An exposed β-strand poses a mixed chemical problem: its backbone needs hydrogen-bond partners, while its side chains need a surface that matches their shape and polarity. The site on this target, a BrnT family toxin from Thiorhodovibrio frisius, centres on such a strand, with nonpolar and acidic residues nearby.

Target sequence: MALNFEWDETKASSNRAKHGIDFDEAVTVFTDALAITIADPSHSREEARFIDVGLSVRCRLLVVVYTERGDNIRVISCRKATSAERKEYERAT

Starting binder, a nanobody: QVQLVESGGGSVQAGGSLRLSCAASGSLSSFNAVGWFRQAPGKEREGVAALGIDVGRRYYANSVKGRFTVSLDNAKNTVYLQMNSLKPEDTALYYCAASTSPERPNIPPERFDYWGQGTQVTVSA

This is the structural model for those sequences.
Amino acid sequence: MALNFEWDETKASSNRAKHGIDFDEAVTVFTDALAITIADPSHSREEARFIDVGLSVRCRLLVVVYTERGDNIRVISCRKATSAERKEYERAT
Amino acid sequence: QVQLVESGGGSVQAGGSLRLSCAASGSLSSFNAVGWFRQAPGKEREGVAALGIDVGRRYYANSVKGRFTVSLDNAKNTVYLQMNSLKPEDTALYYCAASTSPERPNIPPERFDYWGQGTQVTVSA
Repeated sequence: MALNFEWDETKASSNRAKHGIDFDEAVTVFTDALAITIADPSHSREEARFIDVGLSVRCRLLVVVYTERGDNIRVISCRKATSAERKEYERAT
Repeated sequence: QVQLVESGGGSVQAGGSLRLSCAASGSLSSFNAVGWFRQAPGKEREGVAALGIDVGRRYYANSVKGRFTVSLDNAKNTVYLQMNSLKPEDTALYYCAASTSPERPNIPPERFDYWGQGTQVTVSA
């Protein structure tokens, strides 16, 4: 039942340089019981892509883009949520 | 045998709102997830929204994000789909479905074993 995470280390380094967020933090969003998951249709031909909006263990609201590969979650990118995304997240609480 | 019964479908003009209800004959707490799917004529069934029963995690198709809201009323043993800003493209037969499988962040119908009969939603231009 535990989720397994994977990613491309080059992508992880680029994401940290650009957004200041480690993928090790990003995956902690999956423990947020109030996270919102959205299907991302922009990559529908190869693998289904998803977006989670949720709080990390560092108490930052993050937007995590990922795919599912069997029982694994492959992280693609992560950034901080915008003000609009935060309002949507808070509406559900 | 658990049965799911949808209600609240109907006809509405574009921009309007409808609220669908899904009542279960048994306790919803026996499921891990309840979701809403839809099928328009000539199209494949697609996931619309889902809710984890124990945890409350919410799932939406990108096409309905910001317009539809899934919620649970434990006291009434009912899951709702509030549909706002409806478009003609939302016209479909809407199904409630439930899963006893472990919750995963996806919407494919293969994960849902219990299905309602469907309620029609028609949105005129």

Residues are numbered sequentially along each chain, not by an antibody scheme. All structures and binding changes here are computed, with none measured in the lab. Each candidate is made from, and compared with, the best design so far, called the template.

## Candidate 1: P105T and I107M

In the binder's CDR3 loop, P105 rests against target Y66 and I73, while I107 has no steady partner. Is binding preserved, improved, or reduced following P105T and I107M?

Prediction: Reduced. The candidate has no reliable placement on the target. Losing proline's rigidity may unsettle the loop, but the two substitutions cannot be judged separately. The starting design remains the template.

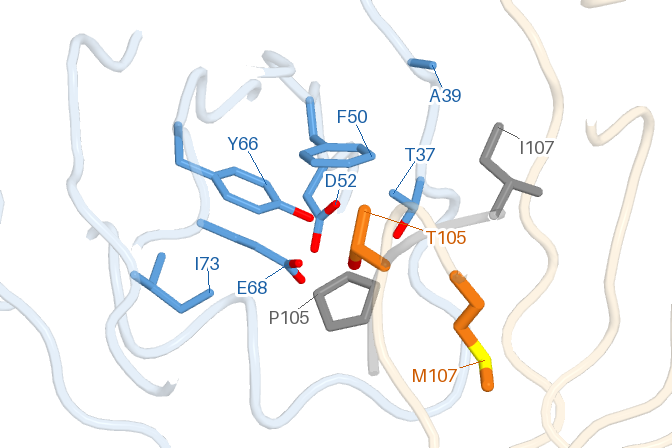
P105T and I107M laid onto the earlier pose near target F50, Y66 and I73, with old side chains gray, new ones orange and target residues blue. Each close-up shows one of several predicted models, with close polar atoms joined by dashes; some don't hold up in repeat predictions, and the text doesn't count them.

## Candidate 2: V55P

V55, in the binder's CDR2 loop, touches target A33. What consequence does V55P have for binding?

Prediction: Binding becomes stronger. P55 touches the same alanine, so the contacts do not explain the gain. Proline may hold the loop in a favorable shape. V55P joins the template.

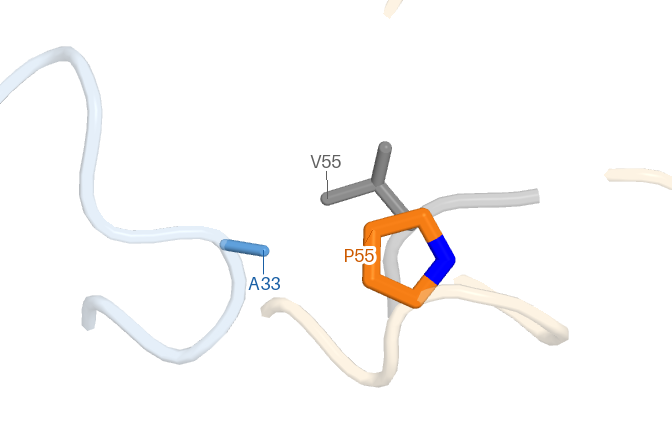
V55P beside target A33.

## Candidate 3: R57K and Y59V

In CDR2, R57 hydrogen-bonds to target T37 and the backbone of D32 and A33, lies against A35, and forms a salt bridge with D52. Binder Y59 leans on target T37. Does the variant with R57K and Y59V weaken or strengthen the association?

Prediction: Strengthens it greatly. K57 hydrogen-bonds to target T37 and the A35 backbone, without the salt bridge. V59 still meets target T37, and binder I107 now reaches target A39. Smaller side chains may let the surfaces settle together, though this pair alone cannot show which matters. Both are carried forward.

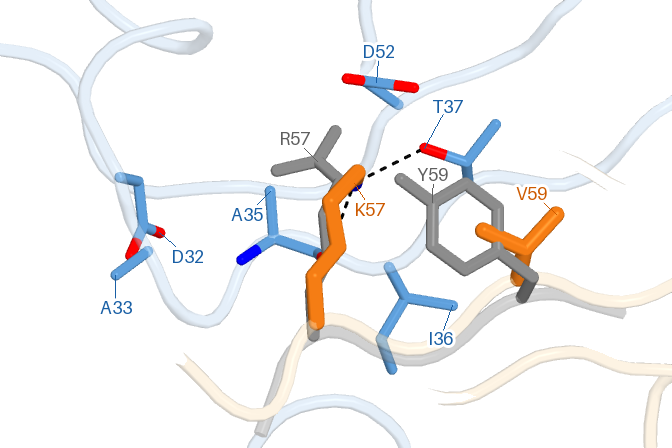
R57K and Y59V with target D32, A33, A35, T37 and D52.

## Candidate 4: I107P

In CDR3, I107 now sits against target A39. What is the verdict on I107P: tighter, looser, or same binding?

Prediction: Much looser. P107 has no lasting contact, and binder K57 loses its bond to the target A35 backbone. New contacts from binder P105 to target L3, and from binder N106 to target Y66 and E68, do not compensate. Proline probably reshapes the loop and removes useful nonpolar packing. The template keeps I107.

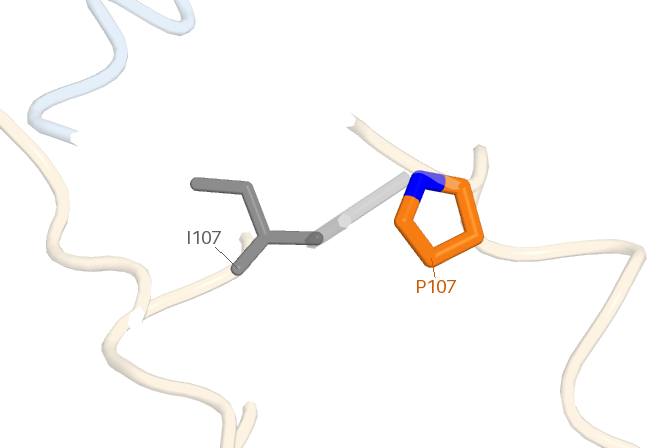
I107P, with the old binder laid onto the new pose and no target residue close enough to draw.

## Candidate 5: V59Y

V59 in CDR2 contacts target T37. How does binding shift, if at all, when V59Y restores the original tyrosine?

Prediction: It shifts sharply downward. Y59 touches target T37 and A39, and binder R58 gains a backbone bond to target A35. However, binder K57 loses its bonds to target A35 and T37, and binder Y60 leaves target I38. This reversal isolates valine's contribution and suggests that a large ring displaces its neighbors. V59 stays.

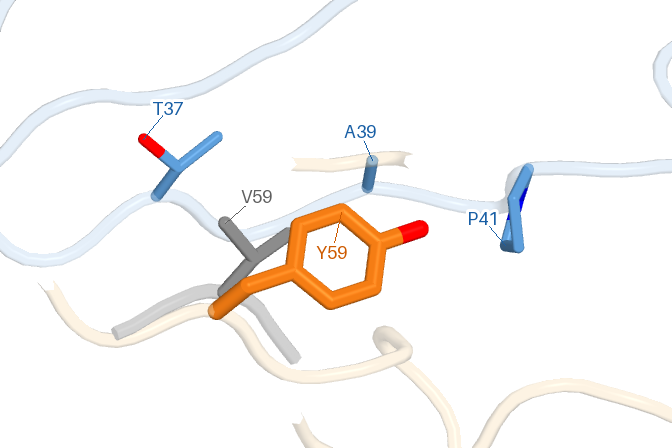
V59Y with target T37, A39 and P41.

## Candidate 6: V59F and R104L

Binder V59 touches target T37. In CDR3, R104 lies against target L3 and F30 and forms salt bridges with D52 and E68. Do V59F and R104L leave binding intact?

Prediction: No, they impair it severely. F59 still meets target T37, but L104 has no steady partner. Binder K57, Y60 and I107 lose their contacts with target A35, I38 and A39, respectively, although binder R58 gains a backbone bond to target A35. The ring's bulk, the lost charge or both could be responsible. Neither substitution is kept.

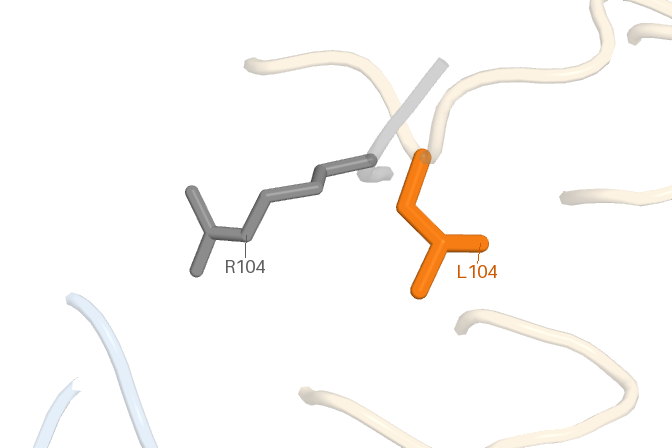
R104L, with the old binder laid onto the new pose and no target residue within drawing range.

## Candidate 7: P55I

P55 in CDR2 rests on target A33. Is binding preserved, improved, or reduced following P55I?

Prediction: Greatly reduced. No dependable bound arrangement emerges. Isoleucine and valine both fare worse than proline here, which suggests that backbone restraint matters more than nonpolar surface. P55 stays.

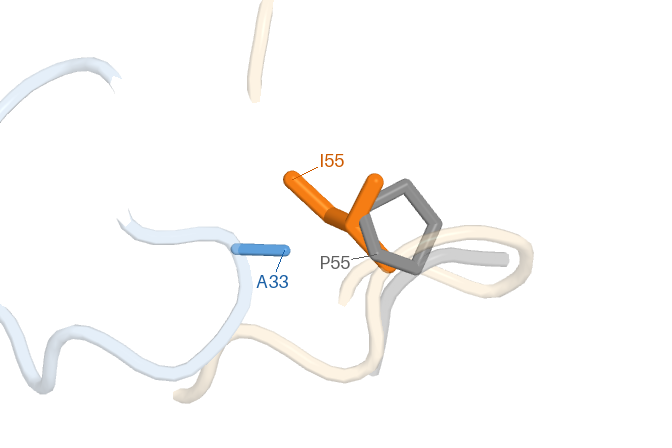
P55I laid onto the earlier pose beside target A33.

## Candidate 8: G56Y

G56 in CDR2 makes no consistent contact with the target. What consequence does G56Y have for binding?

Prediction: Binding becomes much weaker. Y56 only grazes target A33, while binder P55 loses that alanine and binder K57 loses its bond to target A35. Binder R58 gains a bond to the target A92 backbone. The loop may need glycine's small size or unusual backbone angles. The template is unchanged.

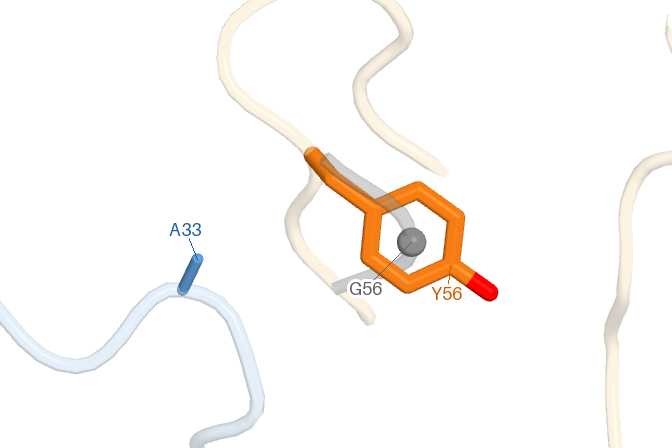
G56Y beside target A33.

## Candidate 9: R58G

In CDR2, R58 pairs its backbone with target T37, lies along I36 and A92, and hydrogen-bonds to the L34 backbone. Does R58G weaken or strengthen the association?

Prediction: Weakens it greatly. The binder cannot be placed with confidence. Glycine removes the whole side chain and probably loosens the backbone that pairs with the target strand. R58 is retained.

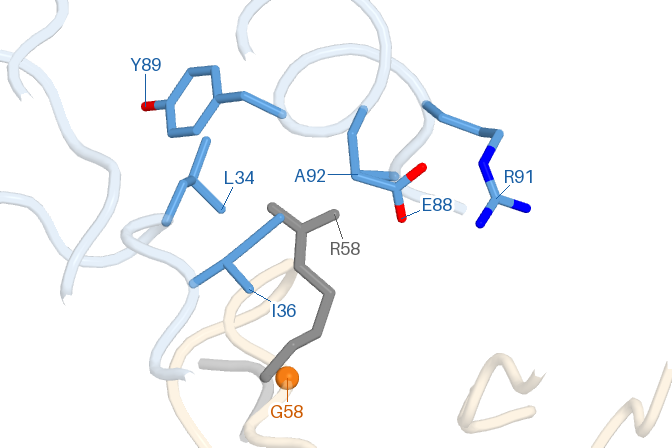
R58G laid onto the earlier pose near target L34, I36 and A92.

## Candidate 10: R58Q

The template's R58 engages target L34, I36, T37 and A92. What is the verdict on R58Q: tighter, looser, or same binding?

Prediction: Much looser. The bound position is uncertain, so no new contacts can be described. Glutamine can donate hydrogen bonds, but arginine's reach or charge may be needed too. The substitution is dropped.

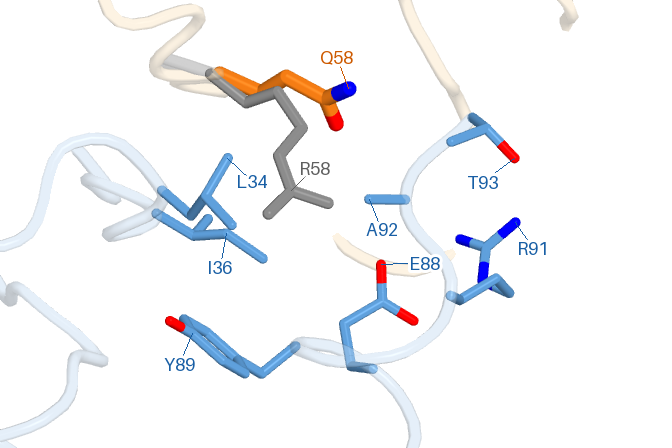
R58Q laid onto the earlier pose near target L34, I36, A92 and T93.

## Candidate 11: R58Y

Binder R58 spans target I36 and A92 while bonding to the backbone of L34 and T37. How does binding shift, if at all, with R58Y?

Prediction: It shifts far downward. Y58 keeps the contact with target I36 and the pairing with T37, but loses L34 and A92. Binder N106 gains a hydrogen bond to target E68. A ring apparently replaces only part of what the long, flexible arginine supplies. R58 stays.

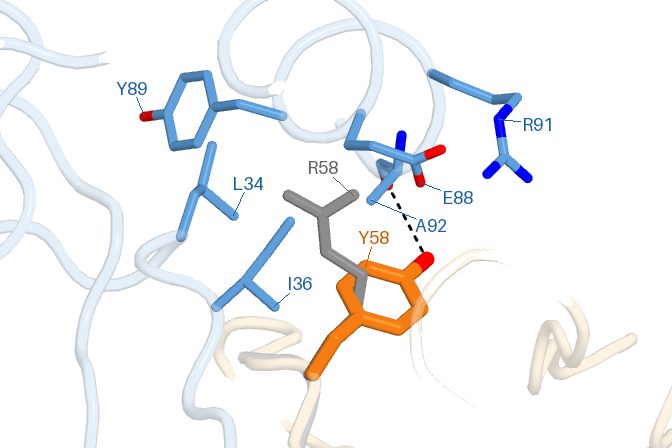
R58Y among target L34, I36, E88, Y89 and A92.

## Candidate 12: V59N

Binder V59 sits against target T37. Does V59N leave binding intact?

Prediction: No, it impairs binding severely. The candidate finds no convincing fit. Asparagine is close to valine in size, so compactness alone seems insufficient. Valine's nonpolar surface and preference for β-strands probably also count, and it remains in the template.

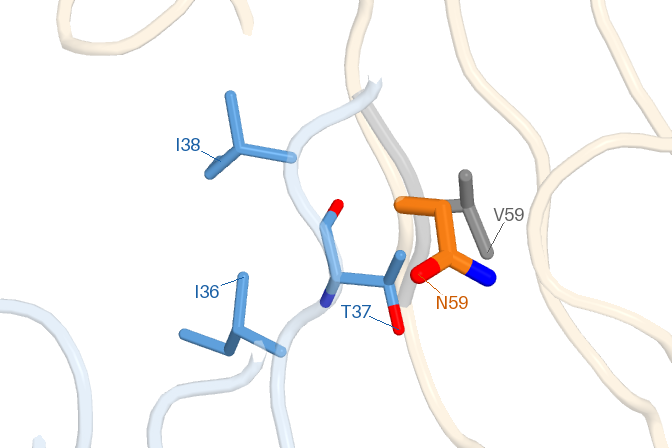
V59N laid onto the earlier pose along target I36, T37 and I38.

## Candidate 13: P55R and R58H

Binder P55 touches target A33, and binder R58 contacts target L34, I36, T37 and A92. Is binding preserved, improved, or reduced following P55R and R58H?

Prediction: Greatly reduced. The modelled complex is too uncertain to show contacts. Both positions are sensitive to single substitutions, so losing proline's restraint and arginine's reach may each contribute. Neither change is kept.

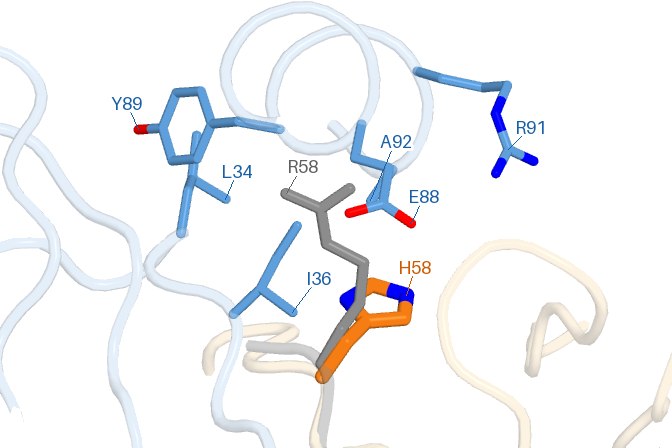
R58H with target L34, I36, E88, Y89 and A92.

## Candidate 14: S99D and P108S

Neither S99 nor P108, both in CDR3, steadily touches the target. What consequence do S99D and P108S have for binding?

Prediction: Binding becomes stronger. D99 and S108 also lack steady contacts, and binder R58 no longer rests on target A92, so the contacts offer no clear explanation. An indirect effect on loop shape is possible, but neither substitution can be credited alone. Both enter the template.

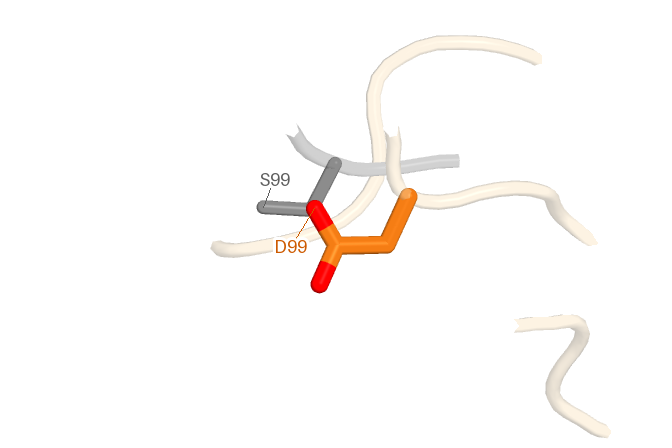
S99D, with no target residue close enough to draw.

## Candidate 15: V59Y

In the updated template, V59 still touches target T37. Does V59Y weaken or strengthen the association in this setting?

Prediction: Weakens it greatly. Y59 keeps that contact, and binder R104 gains a salt bridge with target E68. Yet binder P55 leaves target L34, and binder Y60 leaves target I38. The I38 loss accompanies every aromatic replacement of V59, suggesting that a ring disturbs the fit along the strand. V59 stays.

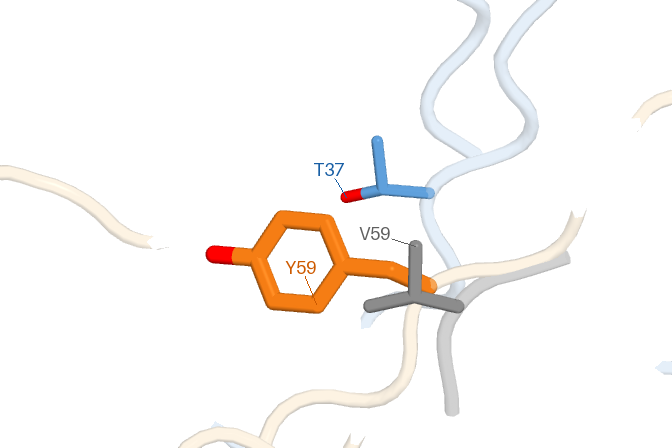
V59Y beside target T37.

## Candidate 16: P55W and K57S

Binder P55 nestles against target A33 and L34, while binder K57 hydrogen-bonds to target T37 and the A35 backbone. What is the verdict on P55W with K57S: tighter, looser, or same binding?

Prediction: Much looser. No trustworthy placement is found. Tryptophan may crowd the loop, and serine is probably too short for lysine's bonds, but their effects are not separated. The template stands.

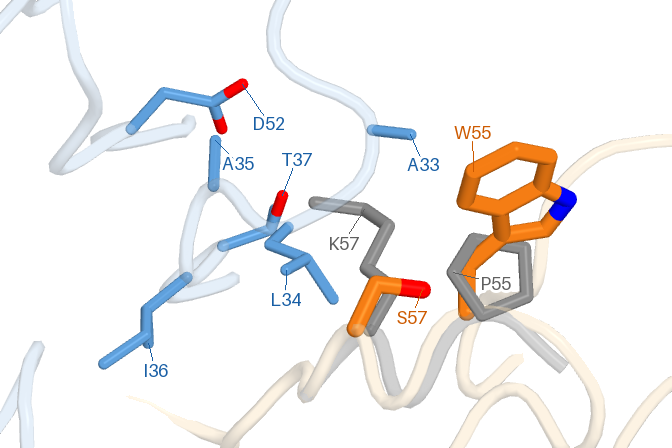
P55W and K57S laid onto the earlier pose near target A33, L34, A35 and T37.

## Candidate 17: R58S and V59I

Binder R58 now lies on target I36, pairs with the T37 backbone, and hydrogen-bonds to the backbone of helix residues E88 and Y89. Binder V59 touches target T37. How does binding shift, if at all, with R58S and V59I?

Prediction: It shifts steeply downward. The binder's position is unresolved. Losing arginine is a plausible cause given the other substitutions there, and isoleucine's own effect remains unknown. Neither is carried forward.

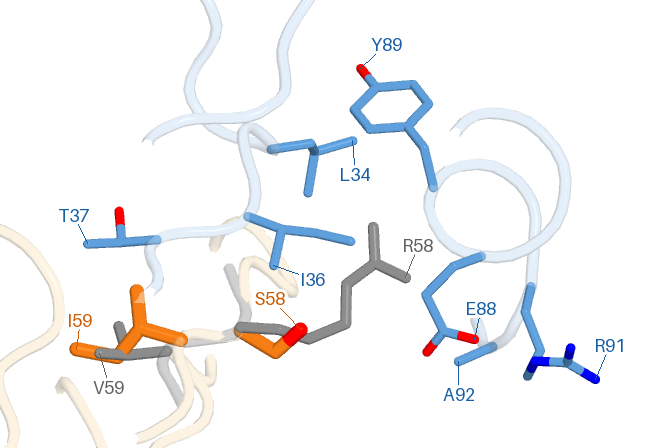
R58S and V59I laid onto the earlier pose near target I36, T37, E88 and Y89.

## Candidate 18: G56W and E103R

G56 in CDR2 just brushes target L34, and E103 in CDR3 has only marginal contact with target M1. Do G56W and E103R leave binding intact?

Prediction: No, they impair it severely. W56 skims target A33, and R103 has no steady partner. Binder P55 loses target L34, and binder K57 trades its bond to target A35 for a salt bridge with D52. Binder R58 exchanges its bond to the target backbone at E88 for bonds at L34 and A92. As with G56Y, bulk may distort CDR2, though the charge reversal could contribute. Neither substitution is kept.

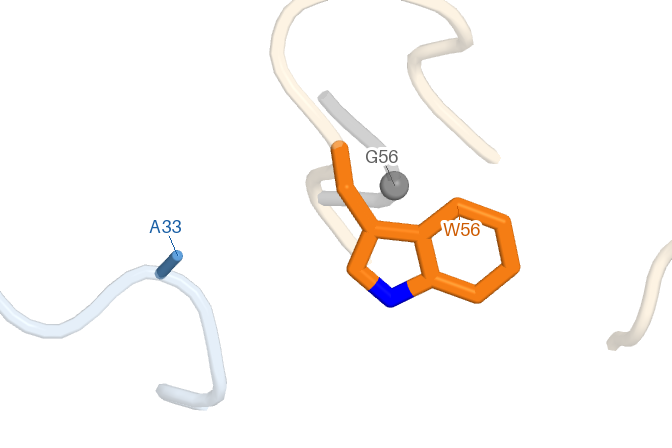
G56W near target A33, with the old binder laid onto the new pose.

## What does this target want from a binder?

The best design is candidate 14, carrying V55P, R57K, Y59V, S99D and P108S. It is predicted to bind far better than the starting design, with a confidently modelled interface.

Final sequence: QVQLVESGGGSVQAGGSLRLSCAASGSLSSFNAVGWFRQAPGKEREGVAALGIDPGKRVYANSVKGRFTVSLDNAKNTVYLQMNSLKPEDTALYYCAADTSPERPNISPERFDYWGQGTQVTVSA

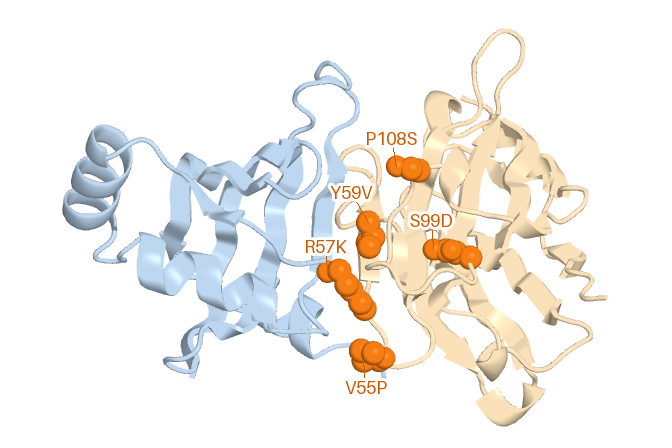
The whole final complex, with the target pale blue, the binder pale orange and side chains that differ from the start as orange spheres.

The predictions favor a binder that pairs its backbone with the target strand at T37 and A39, here through R58 and the framework residues Y60 and N62. Binder Y60 also covers target I36 and I38, while binder N62 and K65 add packing on target I38. These framework positions are untested by substitution.

In CDR2, the predictions favor a rigid proline at 55 beside target A33 and L34, glycine at 56, and a compact, nonpolar valine at 59. Position 58 prefers arginine, long enough to cross target I36 and bond to backbone beyond it. Lysine at 57 supplies hydrogen bonds to target A35 and T37, though its advantage over arginine is not isolated. In CDR3, isoleucine at 107 suits target A39, and D99 with S108 is favored as a pair.

The changes to avoid, on these predictions, are replacing binder P55 or R58, adding bulk at 56, placing an aromatic ring or asparagine at 59, and putting proline at 107. An added salt bridge is not expected to rescue a design that disturbs the fit along the strand.